The target is a bacterial acetyltransferase.

Target sequence: MISTHNNAKLIIGSNCGFSGTVIGCFSEIIIESNVKCGANTLITDGDWHFNDVRSSPPRPIYIEENVWIGVNVIVLKGVRIGRNSVIGAGSVVTKNIPSNVIAAGNPCRVIKKITHFDNA

Starting nanobody, numbered sequentially along the chain: QVQLQESGGGLVQAGGSLRLSCAASGSVSDTDHWTWYRQAPGKQREWVATMRSRGKKSYASSVEGRFTLSRDNAKNTVYLQMNSLKPEDTAVYYCNLDAGFEDYWGQGTQVTVSS

A model of the two together, with the target as the first chain:
């Protein structure tokens, strides 16, 4: 399911795979090439209820190339996920994730570096 | 760590141009994202444009074709060239630097476009 607000931009690169991913785009979501998302993942750059005083403005999401996002992951507004990183199943990503790492949890945190991508 | 200083705002007639600057003090990486947001009175802050990793650029549909991002790496400065300005572009413009774990905000610069 994809939902886009007026003037919002959703850009998806080549060779991406999505298995029942929900995308709510209210500003900009860029998903670069070769990104894989597991089932029941939510990616949303906004709070959906703009008239509620508790909501804050949309902030773009950028998911760089060759990122693997596990099942049941939530990616929230303003998040950047760096290239080659793996997001463990069930994670809630509220802050940026660097390139070349495995990260998981709620809130999602870096677990370790992926070294075999240094030459890929 | 990083402080941002915006400049270049002001009053301009519709159809005119302004160039906003956002200068960073401290270390900035070419993988950091620079984003301009704007907020008109009584409205929610909205995304305007982003300088992404490796110099890739993105623009909101409402400004595409009229606004242009550029950077001067020697000065750690990103520019927003705003052409063909319209009254609806009137807002406080904020610069954001997303440096991975933390992000930084400038104080904003007022842009006023008279009809």
């Amino acid at each position: 399911m994809i939902s886009t607000h007026n003037n919002a931009k959703l850009i998806i690169g080549s060779n991406c795979g999505f298995s029942g991913t929900v995308i709510g785009c209210f500003s900009e979501i860029i998903i670069e090439s070769n990104v894989k998302c597991g089932a029941n993942t939510l990616i949303t750059d906004g709070d959906w209820h703009f008239n509620d005083v508790r909501s804050s403005p949309p902030r773009p999401i950028y998911i760089e190339e060759n990122v693997w996002i596990g099942v049941n992951v939530i990616v929230l507004k303003g998040v950047r996920i760096g290239r080659n990183s793996v997001i463990g199943a069930g994670s809630v990503v509220t802050k940026n994730i660097p390139s070349n790492v495995i990260a998981a949890g709620n809130p999602c945190r870096v677990i370790k570096k992926i070294t075999h991508f240094d030459n890929a | 760590q990083v402080q941002l200083q915006e400049s270049g705002g002001g009053l301009v007639q519709a159809g005119g141009s302004l160039r906003l600057s956002c200068a960073a003090s401290g270390s900035v990486s070419d993988t950091d994202h620079w984003t301009w947001y704007r907020q008109a009175p009584g409205k929610q802050r909205e995304w305007v444009a982003t300088m992404r990793s490796r110099g890739k650029k993105s623009y909101a549909s409402s400004v595409e074709g009229r606004f242009t991002l550029s950077r001067d790496n020697a000065k750690n400065t990103v520019y927003l060239q705003m052409n063909s300005l319209k009254p609806e572009d009137t807002a406080v413009y904020y610069c954001n630097l997303d440096a991975g774990f933390e992000d930084y905000w400038g104080q904003g610069t007022q842009v006023t476009v008279s009809s």

All structures and binding effects described here are predicted by computation, and none has been measured in the laboratory.

The first step pairs His33Tyr in CDR1 with Ser58Thr in CDR2, and predicted affinity increases greatly. Like the histidine, Tyr33 lies against target Tyr62 and Arg80, but it also forms a hydrogen bond to target Glu64. Thr58 keeps the serine's hydrogen bond to target Glu28 and, with its extra methyl group, rests against Glu28 and Ile30. Either addition could outweigh the loss of a backbone hydrogen bond between binder Asp98 and target Arg80. The double mutant becomes the reference.

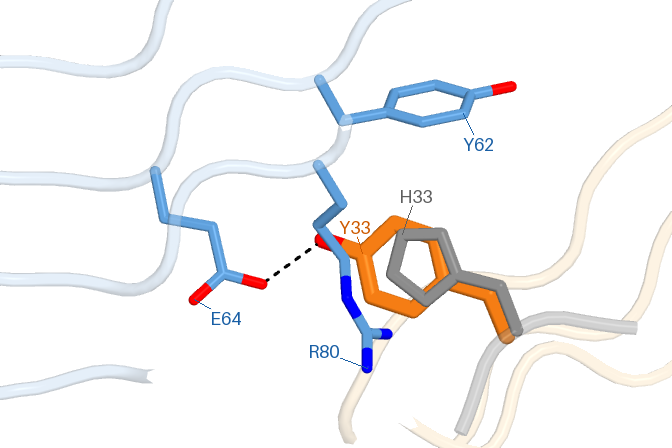
His33Tyr beside target Tyr62, Glu64 and Arg80, with the old side chain in gray, the new one in orange and target residues in blue. Here and below, any dashes link polar atoms that lie close in one sampled model; the discussion ignores those that don't recur across predictions.

Thr31Asp in CDR1, together with Thr58Ser, is predicted to be damaging. Position 31 keeps its backbone hydrogen bond to target Arg80, and the new carboxylate finds no partner. Ser58 still bonds to target Glu28 but gives up the close fit against Glu28 and Ile30. The missing methyl is a plausible cause, though the aspartate may share the cost. Neither mutation is kept.

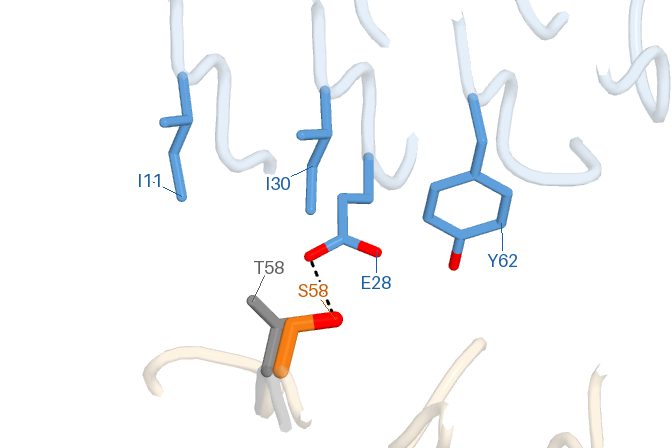
Thr58Ser with target Ile11, Glu28, Ile30 and Tyr62.

Combining Thr50Ile in CDR2 with Ala99Leu in CDR3 is predicted to destabilize the complex severely. In the reference, Thr50 both touches and hydrogen-bonds to target Tyr62, while Ala99 only grazes target Arg80. The variant cannot be placed reliably on the target, so its contacts are unknown. Isoleucine is bulkier than threonine and has no hydroxyl for that bond, but the leucine may also contribute. The reference stands.

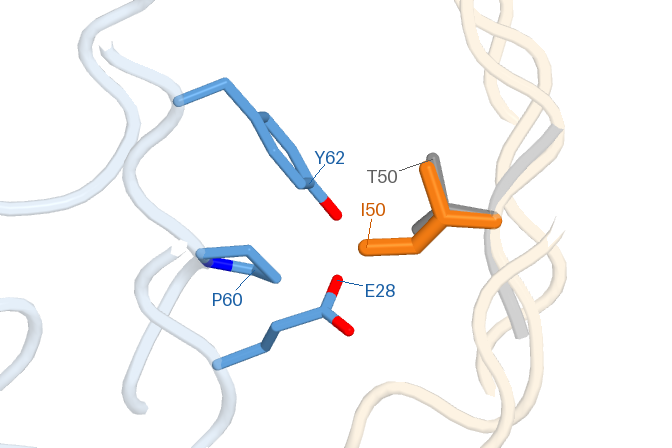
Thr50Ile laid onto the earlier design's pose, with target Glu28, Pro60 and Tyr62.

With Thr31Ala and the CDR3 mutation Asn96Tyr, predicted affinity decreases sharply. Ala31 preserves the backbone hydrogen bond to target Arg80. Binder Tyr96 forms a hydrogen bond to target Arg59, which the asparagine merely brushed. These contacts do not explain the loss, and the pair is dropped.

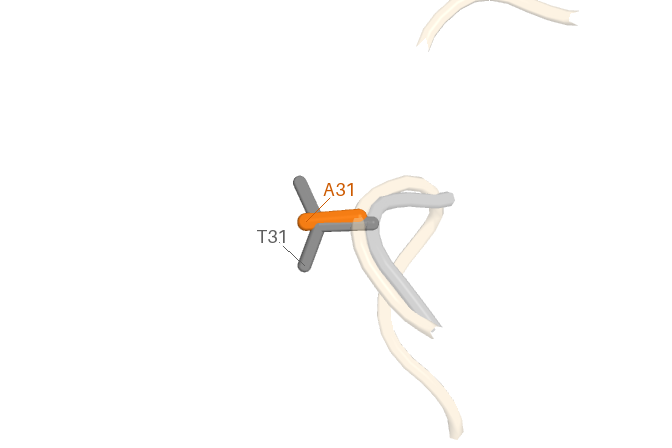
Thr31Ala, with no target residue close enough to be drawn.

The next step joins Thr31Asp to Tyr33His and is predicted to be highly damaging. No dependable binding arrangement emerges. Histidine at 33 made no hydrogen bond to target Glu64 in the starting design, so losing that bond is a likely factor, although the effect of Asp31 cannot be separated from it. Both mutations are discarded.

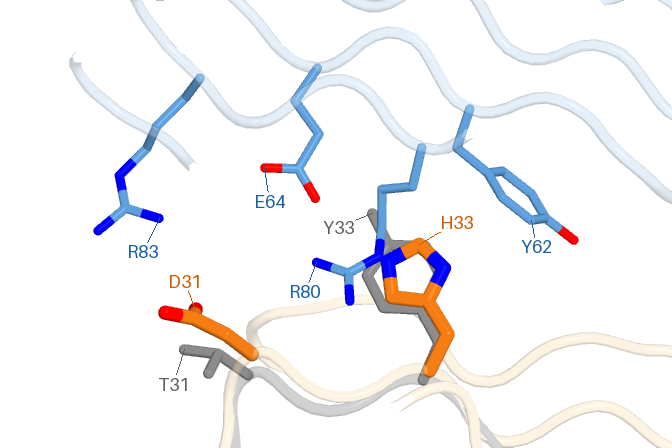
Tyr33His and Thr31Asp with target Tyr62, Glu64, Arg80 and Arg83.

Tyr33Gln with Asp98Glu in CDR3 also brings a large decrease in predicted affinity, and the binder's placement is uncertain. Glutamine can form hydrogen bonds but has no ring to lay against target Tyr62 and Arg80. Glutamate keeps the charge of Asp98 while lengthening a side chain at a position that hydrogen-bonds to target Asn96. Either could disturb the fit, and the reference is unchanged.

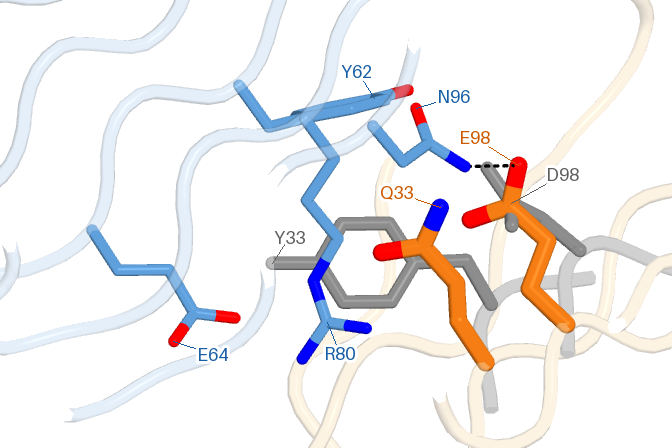
Tyr33Gln and Asp98Glu with target Tyr62, Glu64, Arg80 and Asn96.

Tyr33Ser and the CDR2 mutation Lys56Arg are together predicted to destabilize the complex strongly, leaving no trustworthy model of the interface. Serine has a hydroxyl, but is probably too short to reach target Glu64 or cover the surface the ring occupied. Arginine could in principle maintain the salt bridge from Lys56 to target Glu32, which makes the serine the likelier cause. Neither is carried forward.

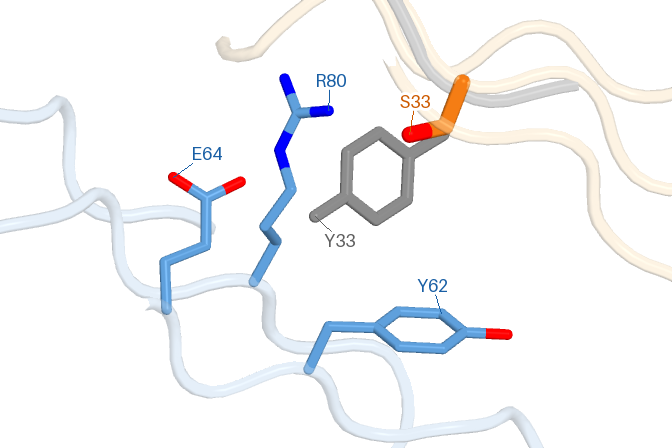
Tyr33Ser laid onto the earlier design's pose, with target Tyr62, Glu64 and Arg80.

Tyr33Phe, made alone, is predicted to be very damaging. The ring remains and only the hydroxyl is removed, yet the binder no longer settles into a reliable position. This suggests that aromatic contact with target Tyr62 and Arg80 is insufficient without the hydrogen bond to target Glu64. Tyr33 stays.

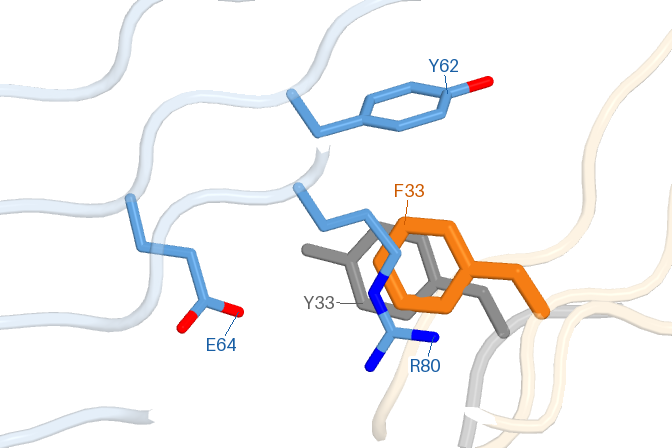
Tyr33Phe with target Tyr62, Glu64 and Arg80.

Predicted affinity decreases steeply with the single mutation Asn96Gly, and the variant's docking is unresolved. Binder Asn96 has only marginal contact with target Arg59, so the interface offers little explanation. Glycine may loosen the base of CDR3, whose later residues reach the target. The mutation is set aside.

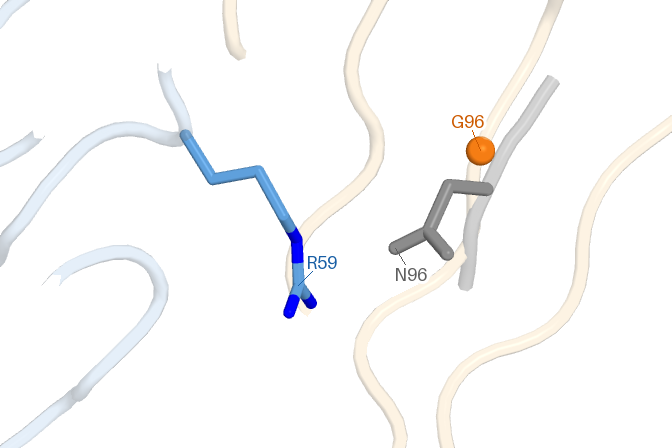
Asn96Gly with target Arg59.

Tyr33His returns alongside Gly100Asp in CDR3, and the pair is predicted to destabilize the complex markedly. His33 still sits against target Tyr62 and Arg80 but lacks the bond to target Glu64. Asp100 exchanges the glycine's backbone hydrogen bond to target Asn96 for a salt bridge with Arg80. Binder Asp98 and Ala99 gain backbone hydrogen bonds to target Arg80 and Asn96, respectively, while Thr31 loses its own to Arg80. The new CDR3 contacts apparently cannot make up for what CDR1 loses, and the reference is retained.

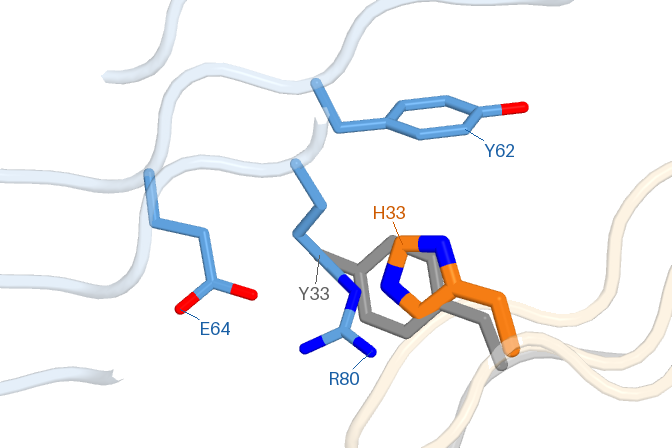
Tyr33His with target Tyr62, Glu64 and Arg80.

Ala99Lys is predicted to be advantageous. The alanine was at the edge of contact with target Arg80, and the lysine has no lasting partner on the target. Its neighbor Asp98, however, regains the backbone hydrogen bond to Arg80. The benefit may therefore be indirect, arising from the conformation of CDR3. Lys99 enters the reference.

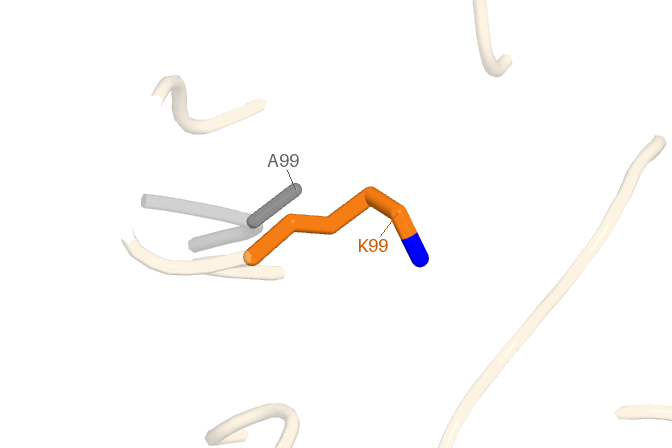
Ala99Lys, with no target residue near enough to be shown.

Ser53Glu in CDR2, combined with Thr58Ser, causes a large decrease in predicted affinity. The binder shifts on the target. Where Ser53 only skimmed target Arg80, Glu53 forms a salt bridge with target Arg83 and a hydrogen bond to target Ser99, but also approaches the like-charged target Glu65. Ser58 leaves target Glu28 for Tyr62.

In this position, binder Tyr33 rests against target Glu64, and binder Arg52 and Arg54 form salt bridges with target Glu64 and Glu65. Meanwhile Thr31 loses its bond to Arg80, and framework Tyr37 and Arg45 come away from target Pro60 and Pro57. The added ion pairs seem a poor exchange for the original fit, and the variant is not kept.

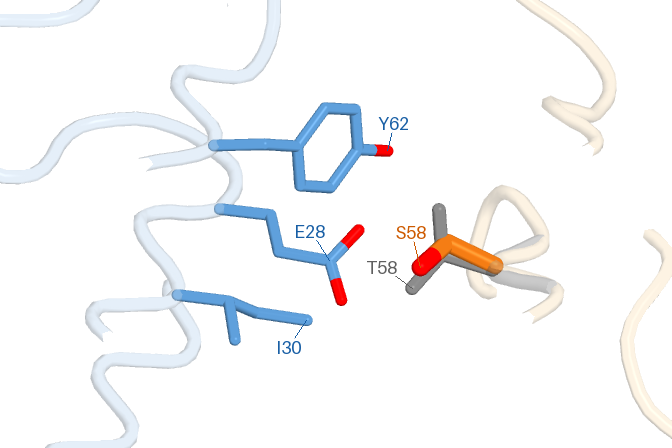
Thr58Ser with target Glu28, Ile30 and Tyr62, the old binder being laid onto the new pose.

Thr50Val is predicted to be damaging. Valine has nearly the shape of threonine and still touches target Tyr62, but cannot hydrogen-bond to it. Binder Thr58 also loses its bond to target Glu28 and Arg45 its contact with target Pro57, while Arg54 gains a salt bridge with target Glu65. In line with the earlier isoleucine variant, this suggests that the hydroxyl helps to seat the binder. Thr50 remains.

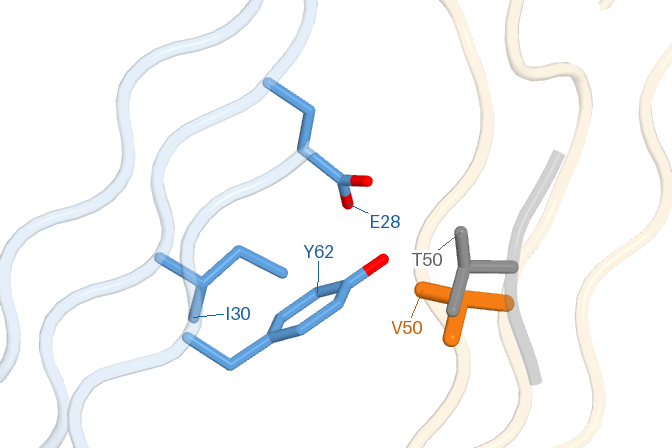
Thr50Val with target Glu28, Ile30 and Tyr62.

Asp98Asn is predicted to stabilize the complex. The aspartate had a backbone hydrogen bond to target Arg80 and a hydrogen bond to target Asn96, whereas the asparagine bonds only to Arg80. Further along CDR3, Phe101 now nestles against target Arg80 and Gly82 and takes over from Gly100 in making a backbone hydrogen bond to target Asn96. Removing a negative charge near an arginine might seem unfavorable, but engaging the phenylalanine probably more than repays it. Asn98 joins the reference.

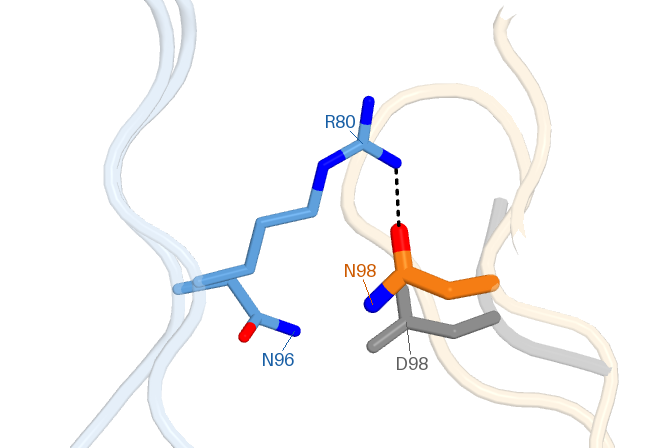
Asp98Asn with target Arg80 and Asn96.

Asn96Tyr and Asn98Tyr together are predicted to be severely damaging, and no credible pose is found. Two large rings replace small amides, one lightly touching target Arg59 and the other bonded to target Arg80. Crowding of CDR3 is a reasonable guess, consistent with the earlier Tyr96 variant, but neither mutation is isolated. The reference keeps both asparagines.

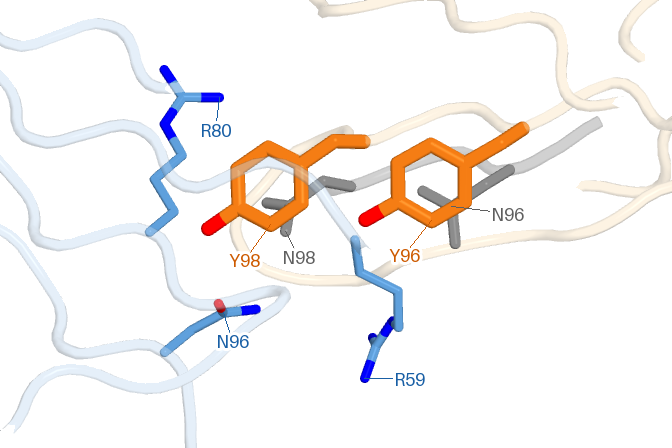
Asn98Tyr and Asn96Tyr with target Arg59, Arg80 and Asn96.

With Thr31Glu and Asn96Asp, predicted affinity increases. Glu31 retains the backbone hydrogen bond to target Arg80 and adds a salt bridge with target Arg83, which the shorter aspartate did not make when modelled here. Binder Asp96 loses the asparagine's faint contact with target Arg59 and has no stable partner, though it preserves the side chain's size. The salt bridge is the visible gain, but either mutation may contribute. Both pass into the reference.

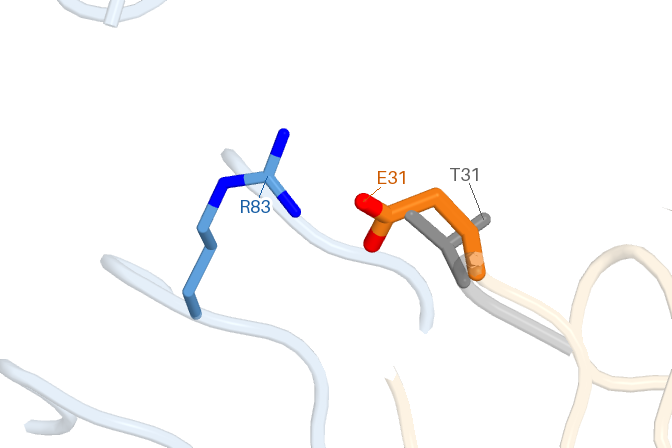
Thr31Glu with target Arg83.

Tyr33Pro is predicted to destabilize the complex greatly, and the binder's position becomes unreliable. Proline supplies neither the aromatic surface against target Tyr62 and Arg80 nor the hydroxyl for target Glu64, and it may also distort the CDR1 backbone. The reference keeps its tyrosine.

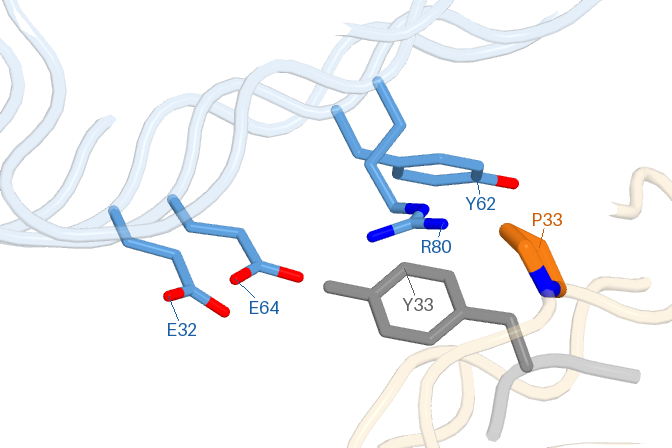
Tyr33Pro with target Glu32, Tyr62, Glu64 and Arg80.

The best design overall carries Thr31Glu, His33Tyr, Ser58Thr, Asn96Asp, Asp98Asn and Ala99Lys. Its interface is modelled with confidence, and its predicted affinity is far higher than that of the starting nanobody.

Final sequence: QVQLQESGGGLVQAGGSLRLSCAASGSVSDEDYWTWYRQAPGKQREWVATMRSRGKKTYASSVEGRFTLSRDNAKNTVYLQMNSLKPEDTAVYYCDLNKGFEDYWGQGTQVTVSS

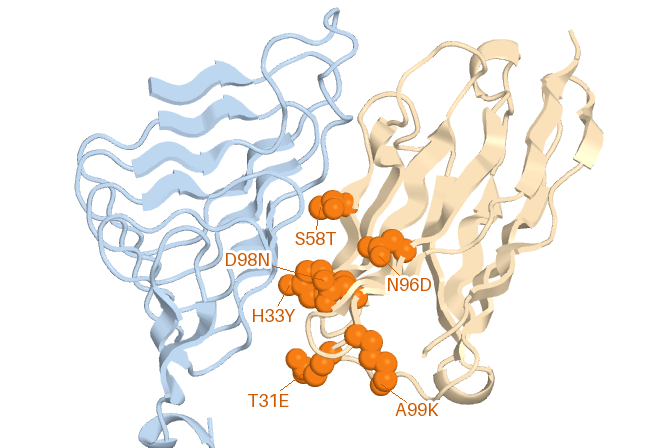
The whole final complex, with the target in pale blue, the binder in pale orange and side chains that differ from the start as orange spheres.

The predictions favor a binder centered on target Tyr62 and Arg80, both in strands, and the loop residue Glu64. The clearest preference is for tyrosine at binder position 33, whose ring covers the first two while its hydroxyl reaches the third. Threonine suits position 50, where it hydrogen-bonds to Tyr62. It also appears to suit position 58, against target Glu28, and glutamate at 31 reaches target Arg83, though neither was tested alone. In CDR3, the favored combination is an asparagine-sized residue at 96, neutral asparagine at 98 and lysine at 99, with Phe101 lying against target Arg80, Gly82 and the Asn96 to Pro98 loop.

Contacts that were never directly varied complete the modelled interface. Binder Arg52, Glu64 and Asp103 form salt bridges with target Glu32, Lys9 and Arg59, respectively, and framework Tyr37, Gln44, Arg45 and Trp47 cover the surface around target Pro57 and Pro60.

The predictions argue against removing the hydroxyl at 33 or 50 and against glycine at 96. Less firmly, since these came in pairs, they disfavor bulky rings at 96 or 98 and new salt bridges gained at the expense of the established fit.